# Side-chain swaps in a nanobody against a DUF3088 domain-containing protein

The target was a DUF3088 domain-containing protein from Pseudomonadota: MTFDAASKPILFLLDREFEDGQIPGQRFFCRHSLLLEGALSSIDGLDAQLDVRRIGFARPRREVIAEIGEQDQSLPKLVLPQGVRSELASGAHQDRQYISGAEPILAALNGLLGIPVAHP

The starting nanobody, numbered sequentially along its chain, was: QGQLVESGGGLVQPGGSLRLSCADAGDVDIVGYMAWYRQAPGKERELVARINVIGKTDYADFVKGRFTISRDNAKSTLYLQMNSLKPEDTAMYYCARATPSKGTYGTKLYWGQGTRVTVSA

Co-folded model of the target and the binder:
Amino acid sequence: MTFDAASKPILFLLDREFEDGQIPGQRFFCRHSLLLEGALSSIDGLDAQLDVRRIGFARPRREVIAEIGEQDQSLPKLVLPQGVRSELASGAHQDRQYISGAEPILAALNGLLGIPVAHP
Amino acid sequence: QGQLVESGGGLVQPGGSLRLSCADAGDVDIVGYMAWYRQAPGKERELVARINVIGKTDYADFVKGRFTISRDNAKSTLYLQMNSLKPEDTAMYYCARATPSKGTYGTKLYWGQGTRVTVSA
């Protein structure tokens, strides 16, 4: 039951397992994306409040570019909806702010969505 | 700065209704969730209801369907419709707005001055 509710923020994560073409023969996970995967699986209802998109390691990351441009394709990334702003934003593209880094993203999710605070 | 201004409190009989409003006189941007808290004399301030930036609501267990939180983003106004009021609902009611901030704890709450609700025969 909402009046003029914002759309869902987009949470871009690296794929849970991926290869890096500069280090062939190895499979990797991203430590920072894994922190957010843990939050998504452990906090009831969090994944339903986000548009979670998992992105391959290789650049260019076209789905990321489509939302926030080429300047910062690093992951994890939280892209805020139109009309939503945060002091934690690391940048903006066409009036949409975004936040880089797992810990700033968790802090923003607490303030924007009301999930529990990450314990220090 | 007194950016959040509550109104709509007053004296009401048990079973009555009140609608609280909270005007955000500051920035019109959506910066975090908003909430109503209450504090009865001698008790700690407690969450009543919360509405987040995508419109999801959460209510304290004691509300039991009697209250409804809503937000009009165009007017920068938060509401609490309070029905079936009981004497135990007597308290100061505060509007709060979350603002994310850098650091380990992540979020700061900004508070209004409160509006008094008294439920008494």
């Amino acid at each position: 039951m909402t009046f003029d509710a914002a759309s869902k923020p987009i949470l871009f994560l690296l794929d849970r397992e991926f290869e890096d073409g500069q280090i062939p023969g190895q499979r990797f996970f991203c430590r920072h994306s894994l922190l957010l995967e843990g939050a998504l699986s452990s906090i009831d209802g969090l994944d339903a409040q986000l548009d979670v998109r998992r992105i391959g390691f290789a650049r260019p990351r076209r789905e990321v570019i489509a939302e926030i441009g080429e300047q910062d394709q690093s992951l994890p990334k939280l892209v805020l909806p139109q009309g939503v702003r945060s002091e934690l934003a690391s940048g903006a593209h066409q009036d949409r702010q975004y936040i880089s880094g797992a810990e700033p993203i968790l802090a923003a999710l607490n303030g924007l969505l009301g999930i529990p605070v990450a314990h220090p | 700065q007194g950016q959040l201004v509550e109104s709509g409190g007053g004296l009401v009989q048990p079973g009555g209704s009140l609608r609280l409003s909270c005007a955000d006189a500051g920035d019109v941007d959506i910066v975090g969730y908003m909430a109503w808290y209450r504090q009865a004399p001698g008790k700690e301030r407690e969450l009543v209801a919360r509405i987040n930036v995508i419109g999801k609501t959460d209510y304290a267990d004691f509300v039991k369907g009697r209250f409804t939180i809503s937000r009009d983003n165009a007017k920068s106004t938060l509401y609490l419709q309070m029905n079936s009021l009981k004497p135990e609902d007597t308290a100061m009611y505060y509007c709060a707005r979350a603002t994310p901030s850098k650091g380990t704890y992540g979020t700061k709450l900004y508070w209004g001055q409160g509006t008094r609700v008294t439920v008494s025969a």

Every structure and binding outcome here was computed, and none was measured.

## Trial 1: p.Gly32Phe/p.Ser101Met

Binder Gly32 in CDR1 only grazed target Gly111 and Leu112, as Ser101 in CDR3 did target Leu88. What followed from swapping both was a large predicted impairment of binding. The variant could not be placed reliably on the target. A rigid ring may not have fitted at position 32, but either swap could have been responsible.

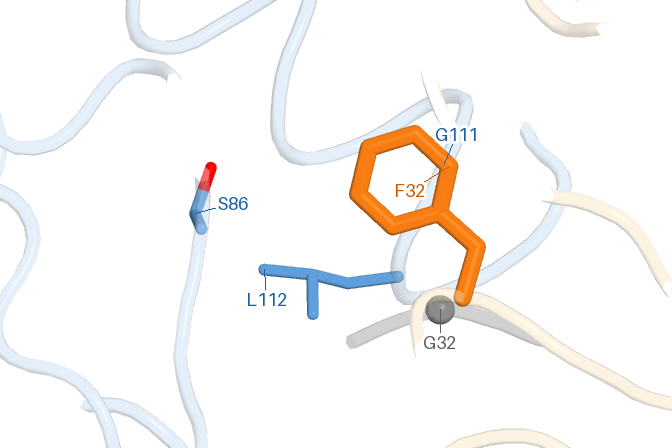
Binder p.Gly32Phe near target Gly111 and Leu112, with the old side chain gray, the new one orange and target residues blue. Here and below, any dashes link polar atoms that lie close in one sampled model; the discussion ignores those that don't recur across predictions.

## Trial 2: p.Val53Met/p.Lys56Asn

In CDR2, Val53 made backbone hydrogen bonds with target Ala6 and Leu112 and rested against the latter, while Lys56 lay against target Gln49. Introducing these swaps greatly decreased predicted affinity. No dependable pose emerged. Possibly the longer methionine disturbed the backbone pairing, although it was never tested alone.

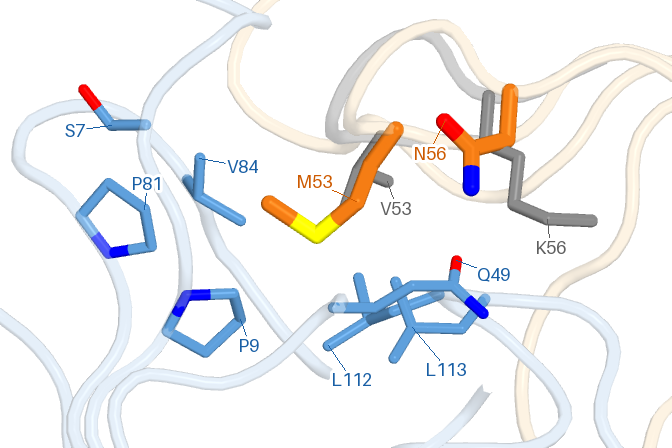
Binder p.Val53Met/p.Lys56Asn with target Gln49, Val84, Leu112 and Leu113.

## Trial 3: p.Gly32Lys/p.Pro100Asn

Gly32 had little contact, whereas Pro100 in CDR3 sat against target Leu88, Ala108 and Gly111. This pair left predicted affinity about as it was and was not kept.

Lys32 found no steady partner, and Asn100 touched target Leu88 and hydrogen-bonded to the Gly111 backbone. CDR1 traded contacts around target Gly83 and Arg85, losing its salt bridge, so gains and losses may have cancelled.

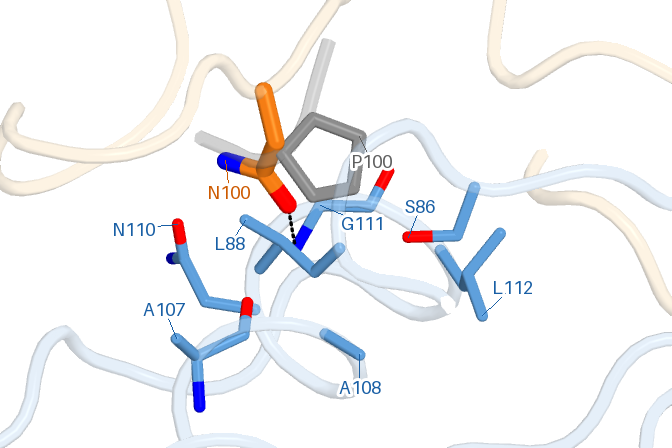
Binder p.Pro100Asn with target Leu88, Ala108 and Gly111.

## Trial 4: p.Pro100Val

The same proline, against target Leu88, Ala108 and Gly111, was now swapped alone. The predicted result was enhanced binding, and this became the working design.

Val100 nestled against target Leu88 and the helix residue Ala107, while neighbouring binder Ser101 gained a hydrogen bond to target Glu87. Removing proline's ring probably let the loop settle differently while keeping a compact nonpolar contact.

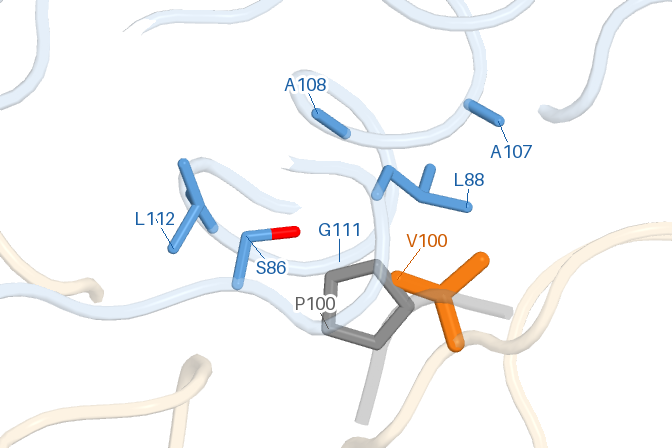
Binder p.Pro100Val with target Leu88, Ala107 and Ala108.

## Trial 5: p.Asp29Phe/p.Val100Thr

Asp29 in CDR1 formed a salt bridge with target Arg85, and Val100 touched target Leu88 and Ala107. Introducing these swaps left modelled affinity essentially unchanged, and neither was retained. Phe29 lay against target Gly83 and Arg85, perhaps making up for the lost charge pair. Threonine, shaped much like valine, kept the same partners.

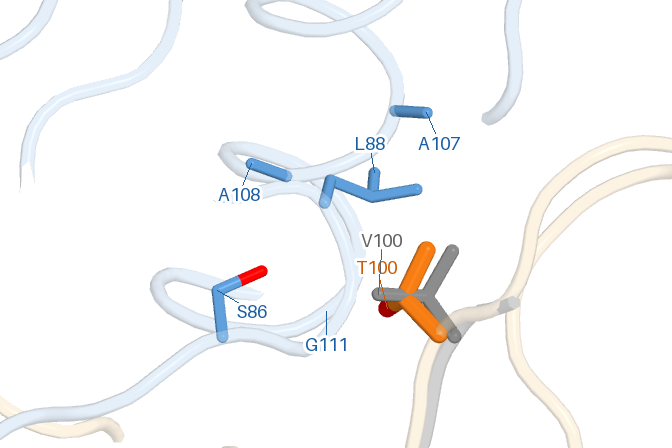
Binder p.Val100Thr with target Leu88 and Ala107.

## Trial 6: p.Asn52Arg

Asn52 in CDR2 hydrogen-bonded to target Gln49 and to the backbone of Leu113, against which it also packed. This single swap sharply weakened predicted affinity.

Arg52 bonded instead to the backbone of target Asn110 and Gly111. The pose shifted, and CDR1 rearranged its backbone pairing and lost its salt bridge. The site likely suited a short amide, which can both donate and accept hydrogen bonds, better than a long charged donor.

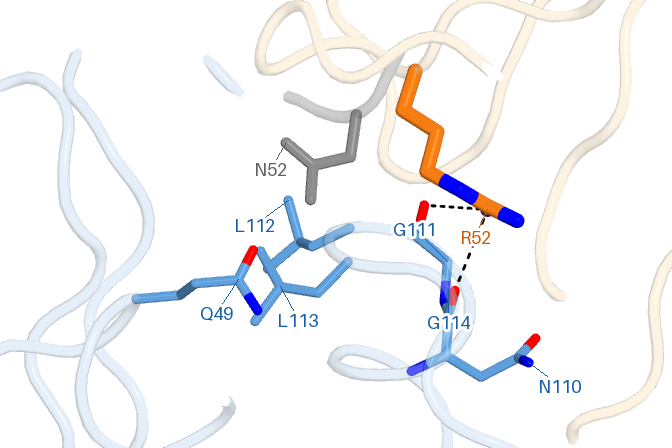
Binder p.Asn52Arg with target Gln49, Asn110, Gly111 and Leu113.

## Trial 7: p.Asp29Ser

This swap removed the binder charge that paired with target Arg85. What followed for predicted binding was no net effect, and Asp29 stayed. Ser29 still leaned on that arginine, suggesting that the salt bridge contributed little, as is common for charge pairs exposed to water.

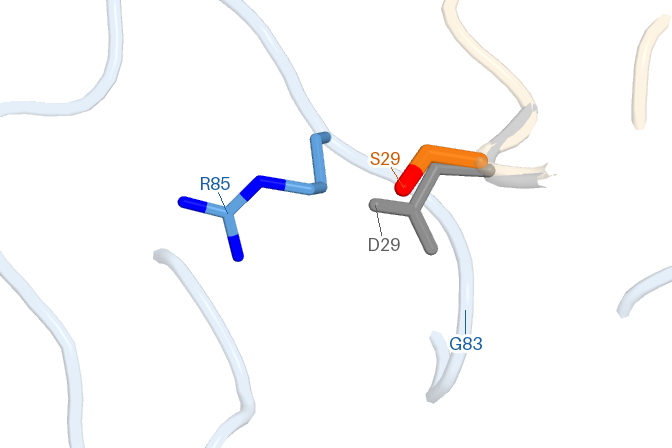
Binder p.Asp29Ser with target Gly83 and Arg85.

## Trial 8: p.Ile30Gln/p.Ile54Asp

Ile30 in CDR1 paired its backbone with target Gly83 and Arg85 and touched Val84. Ile54 in CDR2 contacted target Gln49 and Leu113. Introducing the polar replacements decreased predicted affinity severely. The model gave no trustworthy arrangement, so lost nonpolar packing at either position was only a plausible explanation.

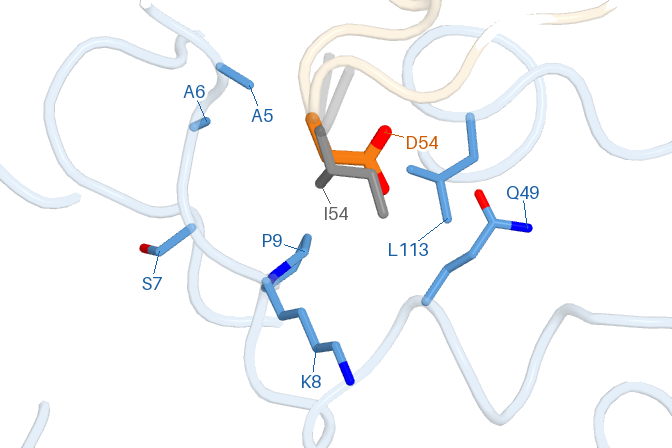
Binder p.Ile54Asp, laid onto the earlier design's pose, with target Pro9, Gln49 and Leu113.

## Trial 9: p.Lys56Leu

Binder Lys56 rested against target Gln49. Leucine left expected affinity much as it was and was not adopted. It made the same contact, although binder Tyr33 stopped packing against target Gly111. The lysine's charge therefore seemed dispensable.

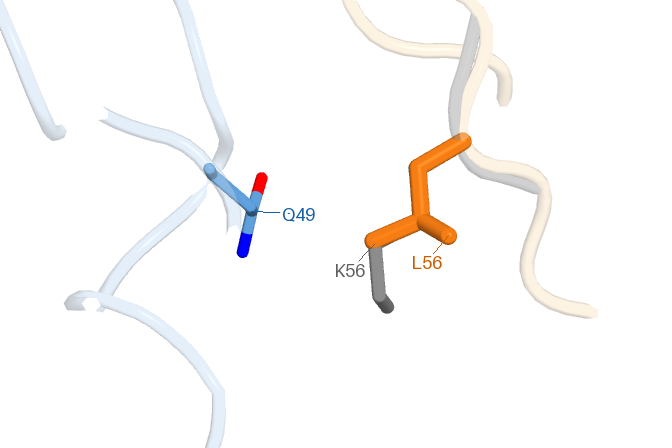
Binder p.Lys56Leu with target Gln49.

## Trial 10: p.Gly32Thr/p.Tyr33Phe

Beside the lightly engaged Gly32, binder Tyr33 shared a backbone hydrogen bond with target Gly111 and touched Gly111 and Gly114. Changing both brought a large impairment in computed binding.

Thr32 met target Gly111, and Phe33 added target Asn110 and Leu113 to its contacts. However, binder Ile30 lost its backbone bonds and Asp29 its salt bridge. Closer local packing may have pulled the rest of CDR1 out of register.

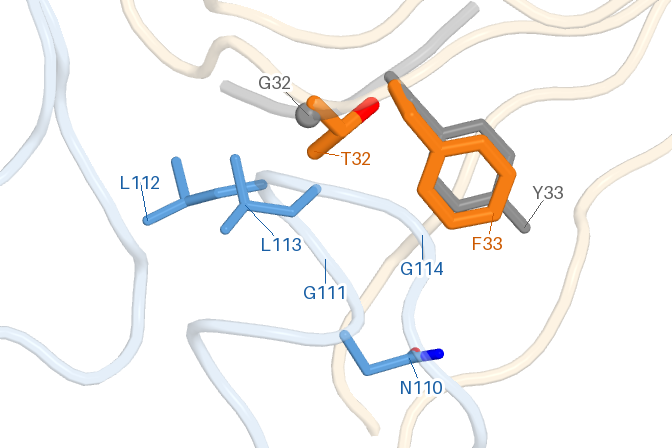
Binder p.Gly32Thr/p.Tyr33Phe with target Asn110 through Gly114.

## Trial 11: p.Asp29Pro/p.Tyr33Met/p.Thr107Val

Asp29 paired with target Arg85, Tyr33 lay against target Gly111 and Gly114, and Thr107 in CDR3 hydrogen-bonded to target Asn110. Introducing these swaps greatly decreased modelled affinity.

Pro29 still touched the arginine and Met33 kept its backbone bond, but Val107, lacking a hydroxyl, hardly reached target Asn110. Binder Tyr105 moved off target Pro120, and Ser101 lost its bond to target Glu87. A rearranged CDR3 may have been the cost, though no swap was isolated.

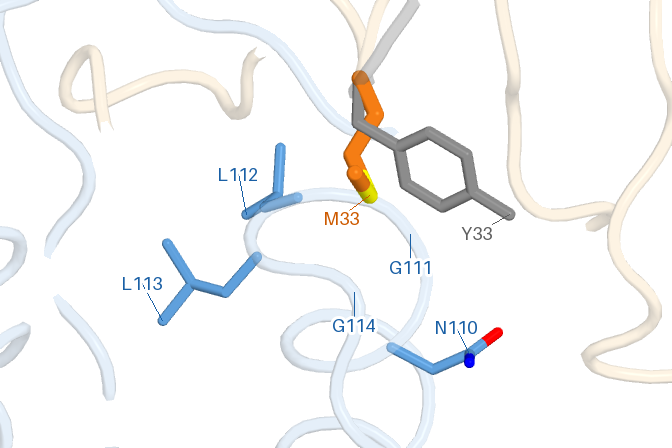
Binder p.Tyr33Met with target Gly111, Leu113 and Gly114.

## Trial 12: p.Ile30Arg/p.Asn52Tyr

Ile30 ran along the target loop from Gly83 to Arg85, and Asn52 bridged target Gln49 and Leu113. The pair weakened predicted affinity drastically. No convincing complex was found. Crowding at position 52 would fit the earlier arginine result, but Arg30 could also have contributed.

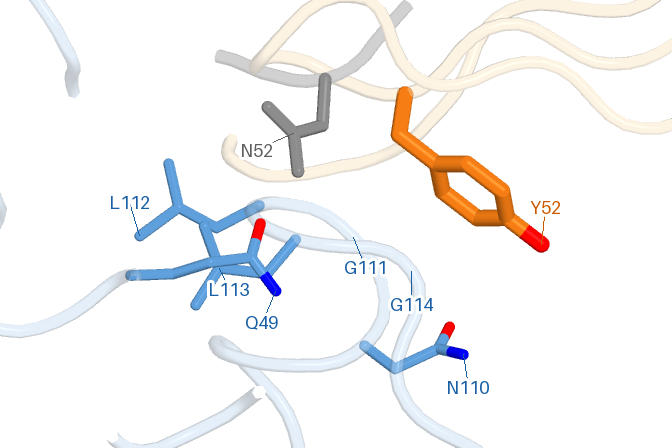
Binder p.Asn52Tyr with target Gln49 and Leu113.

## Trial 13: p.Ile30Ser/p.Ile54Leu/p.Thr107His

Ile30 held target Gly83 to Arg85, Ile54 touched target Gln49 and Leu113, and Thr107 bonded to target Asn110. What followed from the swaps was a large predicted impairment.

Leu54 additionally reached target Phe3 and Pro9, and His107 still bonded to target Asn110. Ser30, however, had no lasting contact, and CDR3 lost its hold on target Ala107 and Glu87. Those losses probably outweighed the extra packing.

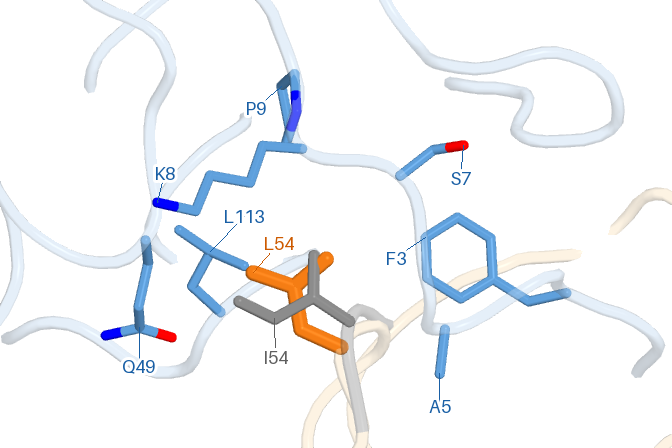
Binder p.Ile54Leu with target Phe3, Pro9, Gln49 and Leu113.

## Trial 14: p.Asp29Tyr/p.Val53Ile

Asp29 was salt-bridged to target Arg85, while Val53 paired with the backbone of target Ala6 and Leu112 and packed against Leu112. Introducing these swaps increased predicted affinity, and both joined Val100 in the working design.

Tyr29 covered target Gly83 and Arg85 and hydrogen-bonded to the arginine. Ile53 preserved the backbone bonds while extending to target Val84 and Leu113. Its extra carbon plausibly filled nonpolar space without giving up valine's branched shape, but either swap could have supplied the gain.

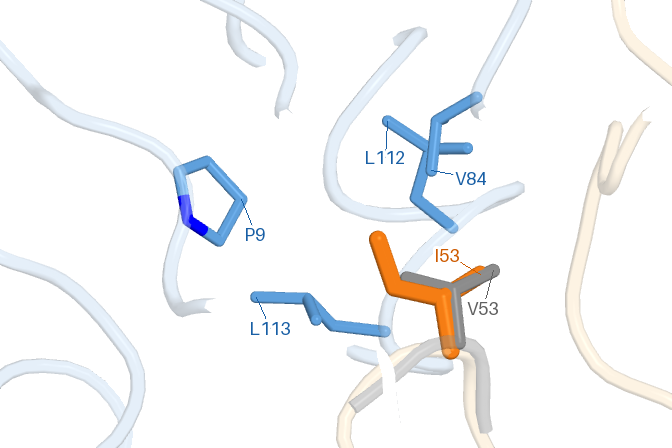
Binder p.Val53Ile with target Val84, Leu112 and Leu113.

## Trial 15: p.Tyr29Glu/p.Ile54Asn

Tyr29 lay over target Gly83 and Arg85, and Ile54 against target Gln49 and Leu113. These swaps strongly weakened expected affinity.

Glu29 restored the salt bridge, and Asn54 bonded to the backbone of target Gln49 but lost the packing against Leu113. Since position 29 had tolerated varied residues, the missing nonpolar side chain at 54 was the likelier cause, though losing tyrosine may have added to it.

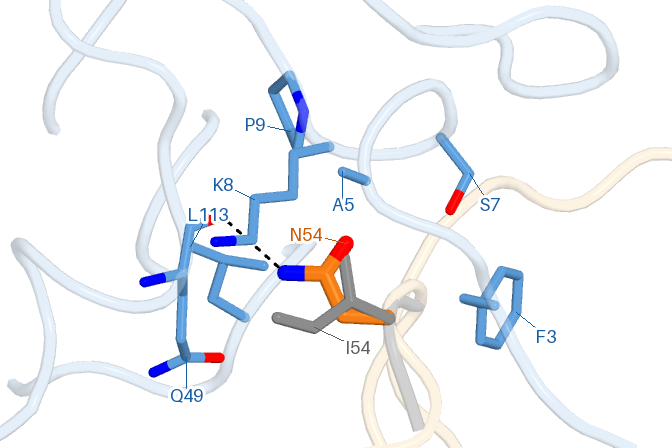
Binder p.Ile54Asn with target Pro9, Gln49 and Leu113.

## Trial 16: p.Ile30Tyr/p.Val100Arg

Ile30 touched target Val84 and paired with the flanking backbone, while Val100 met target Leu88 and Ala107. Changing both had no net effect on predicted binding, so the working design stood.

Tyr30 preserved isoleucine's contacts, suggesting that another large, mostly nonpolar residue could serve. Arg100 gave up target Leu88 but kept Ala107 and bonded to Asn110, perhaps an even trade.

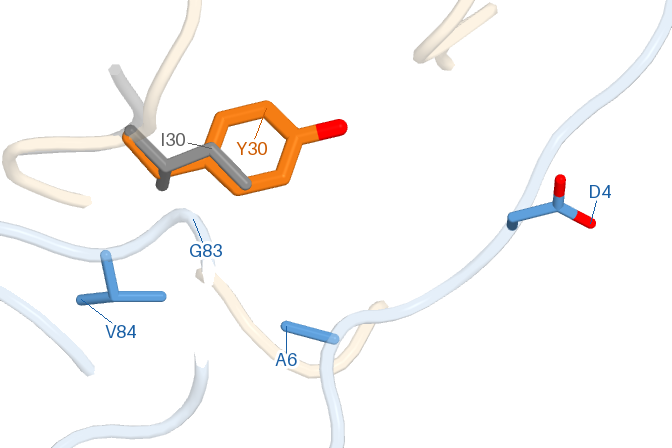
Binder p.Ile30Tyr with target Gly83 and Val84.

## Trial 17: p.Val31Tyr/p.Val100Ile/p.Lys102Ile

Val31 in CDR1 only brushed target Arg85 and Leu112, Val100 sat against target Leu88 and Ala107, and Lys102 in CDR3 skimmed target Glu87 and Leu88. Introducing the swaps decreased computed affinity.

Tyr31 settled against target Arg85, Ile100 lost target Ala107, and Ile102 remained marginal. Isoleucine may have fitted position 100 less well, but these small contact changes did not clearly explain the decline.

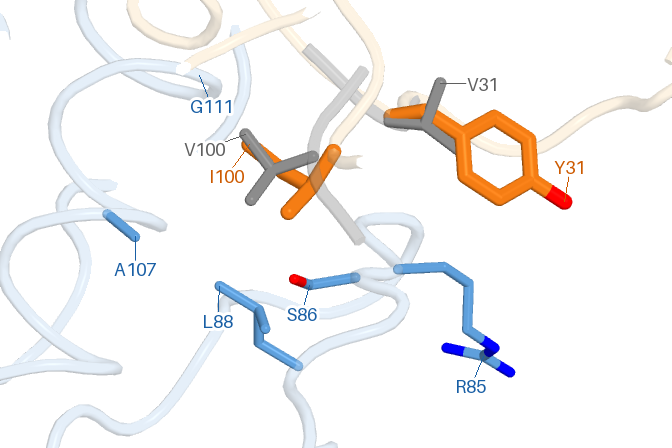
Binder p.Val31Tyr/p.Val100Ile with target Arg85, Leu88 and Ala107.

## Trial 18: p.Ile54Val/p.Lys102Arg/p.Tyr105Leu

Ile54 contacted target Gln49 and Leu113, Lys102 scarcely reached target Glu87 and Leu88, and Tyr105 in CDR3 by now had no stable partner. Together the swaps improved predicted affinity, and all entered the working design.

Val54 kept isoleucine's partners. Arg102 lay along target Leu88 and hydrogen-bonded to the Ala89 backbone, while Leu105 met target Val117 and Pro120. Binder Thr107 exchanged a hydrogen bond to target Asn110 for packing. Engaging idle CDR3 positions probably helped, although the individual contributions were not separated.

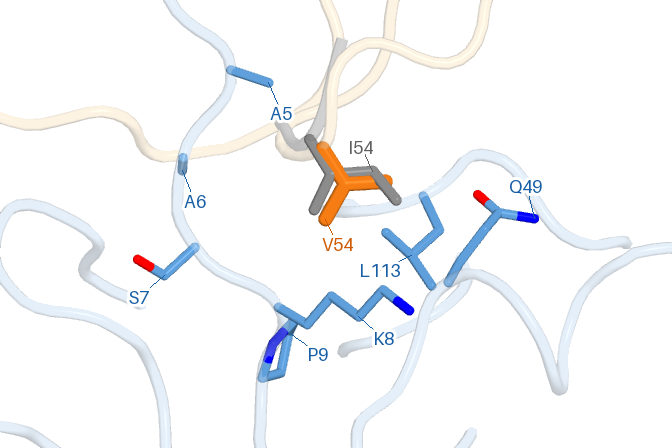
Binder p.Ile54Val with target Pro9, Gln49 and Leu113.

## The final design and what the predictions favored

The best design carried p.Asp29Tyr/p.Val53Ile/p.Ile54Val/p.Pro100Val/p.Lys102Arg/p.Tyr105Leu. It had a confidently modelled interface and was predicted to bind far better than the starting nanobody.

Its sequence was: QGQLVESGGGLVQPGGSLRLSCADAGDVYIVGYMAWYRQAPGKERELVARINIVGKTDYADFVKGRFTISRDNAKSTLYLQMNSLKPEDTAMYYCARATVSRGTLGTKLYWGQGTRVTVSA

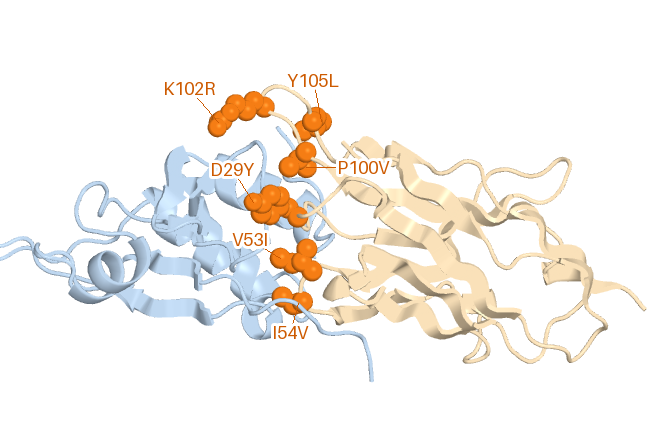
The whole final complex, with the target pale blue, the binder pale orange and side chains that differ from the start as orange spheres.

The predictions favored a binder that kept its backbone bonds from position 30 to target Gly83 and Arg85, from 33 to target Gly111, and from 53 to target Ala6 and Leu112. In CDR2, they favored the short amide of Asn52, followed by branched nonpolar residues at 53 and 54 around target Leu112 and Leu113. In CDR1, isoleucine or tyrosine served at 30, Tyr33 was retained, and tyrosine suited 29, where no salt bridge was needed.

In CDR3, valine in place of proline at 100, against target Leu88, was the only gain traced to a single swap. Arginine at 102 and leucine at 105 were favored in combination with Val54, alongside a Thr107 that stayed bonded to target Asn110.

The clearest thing to avoid was a long or bulky residue at binder position 52. Combined swaps also argued, less directly, against glutamine, arginine or serine at 30, polar residues at 54, methionine at 53, and changes at 32 and 33 that disturbed CDR1 pairing. Extra contacts did not rescue predicted binding when binder position 30 lost its hold on the target backbone altogether.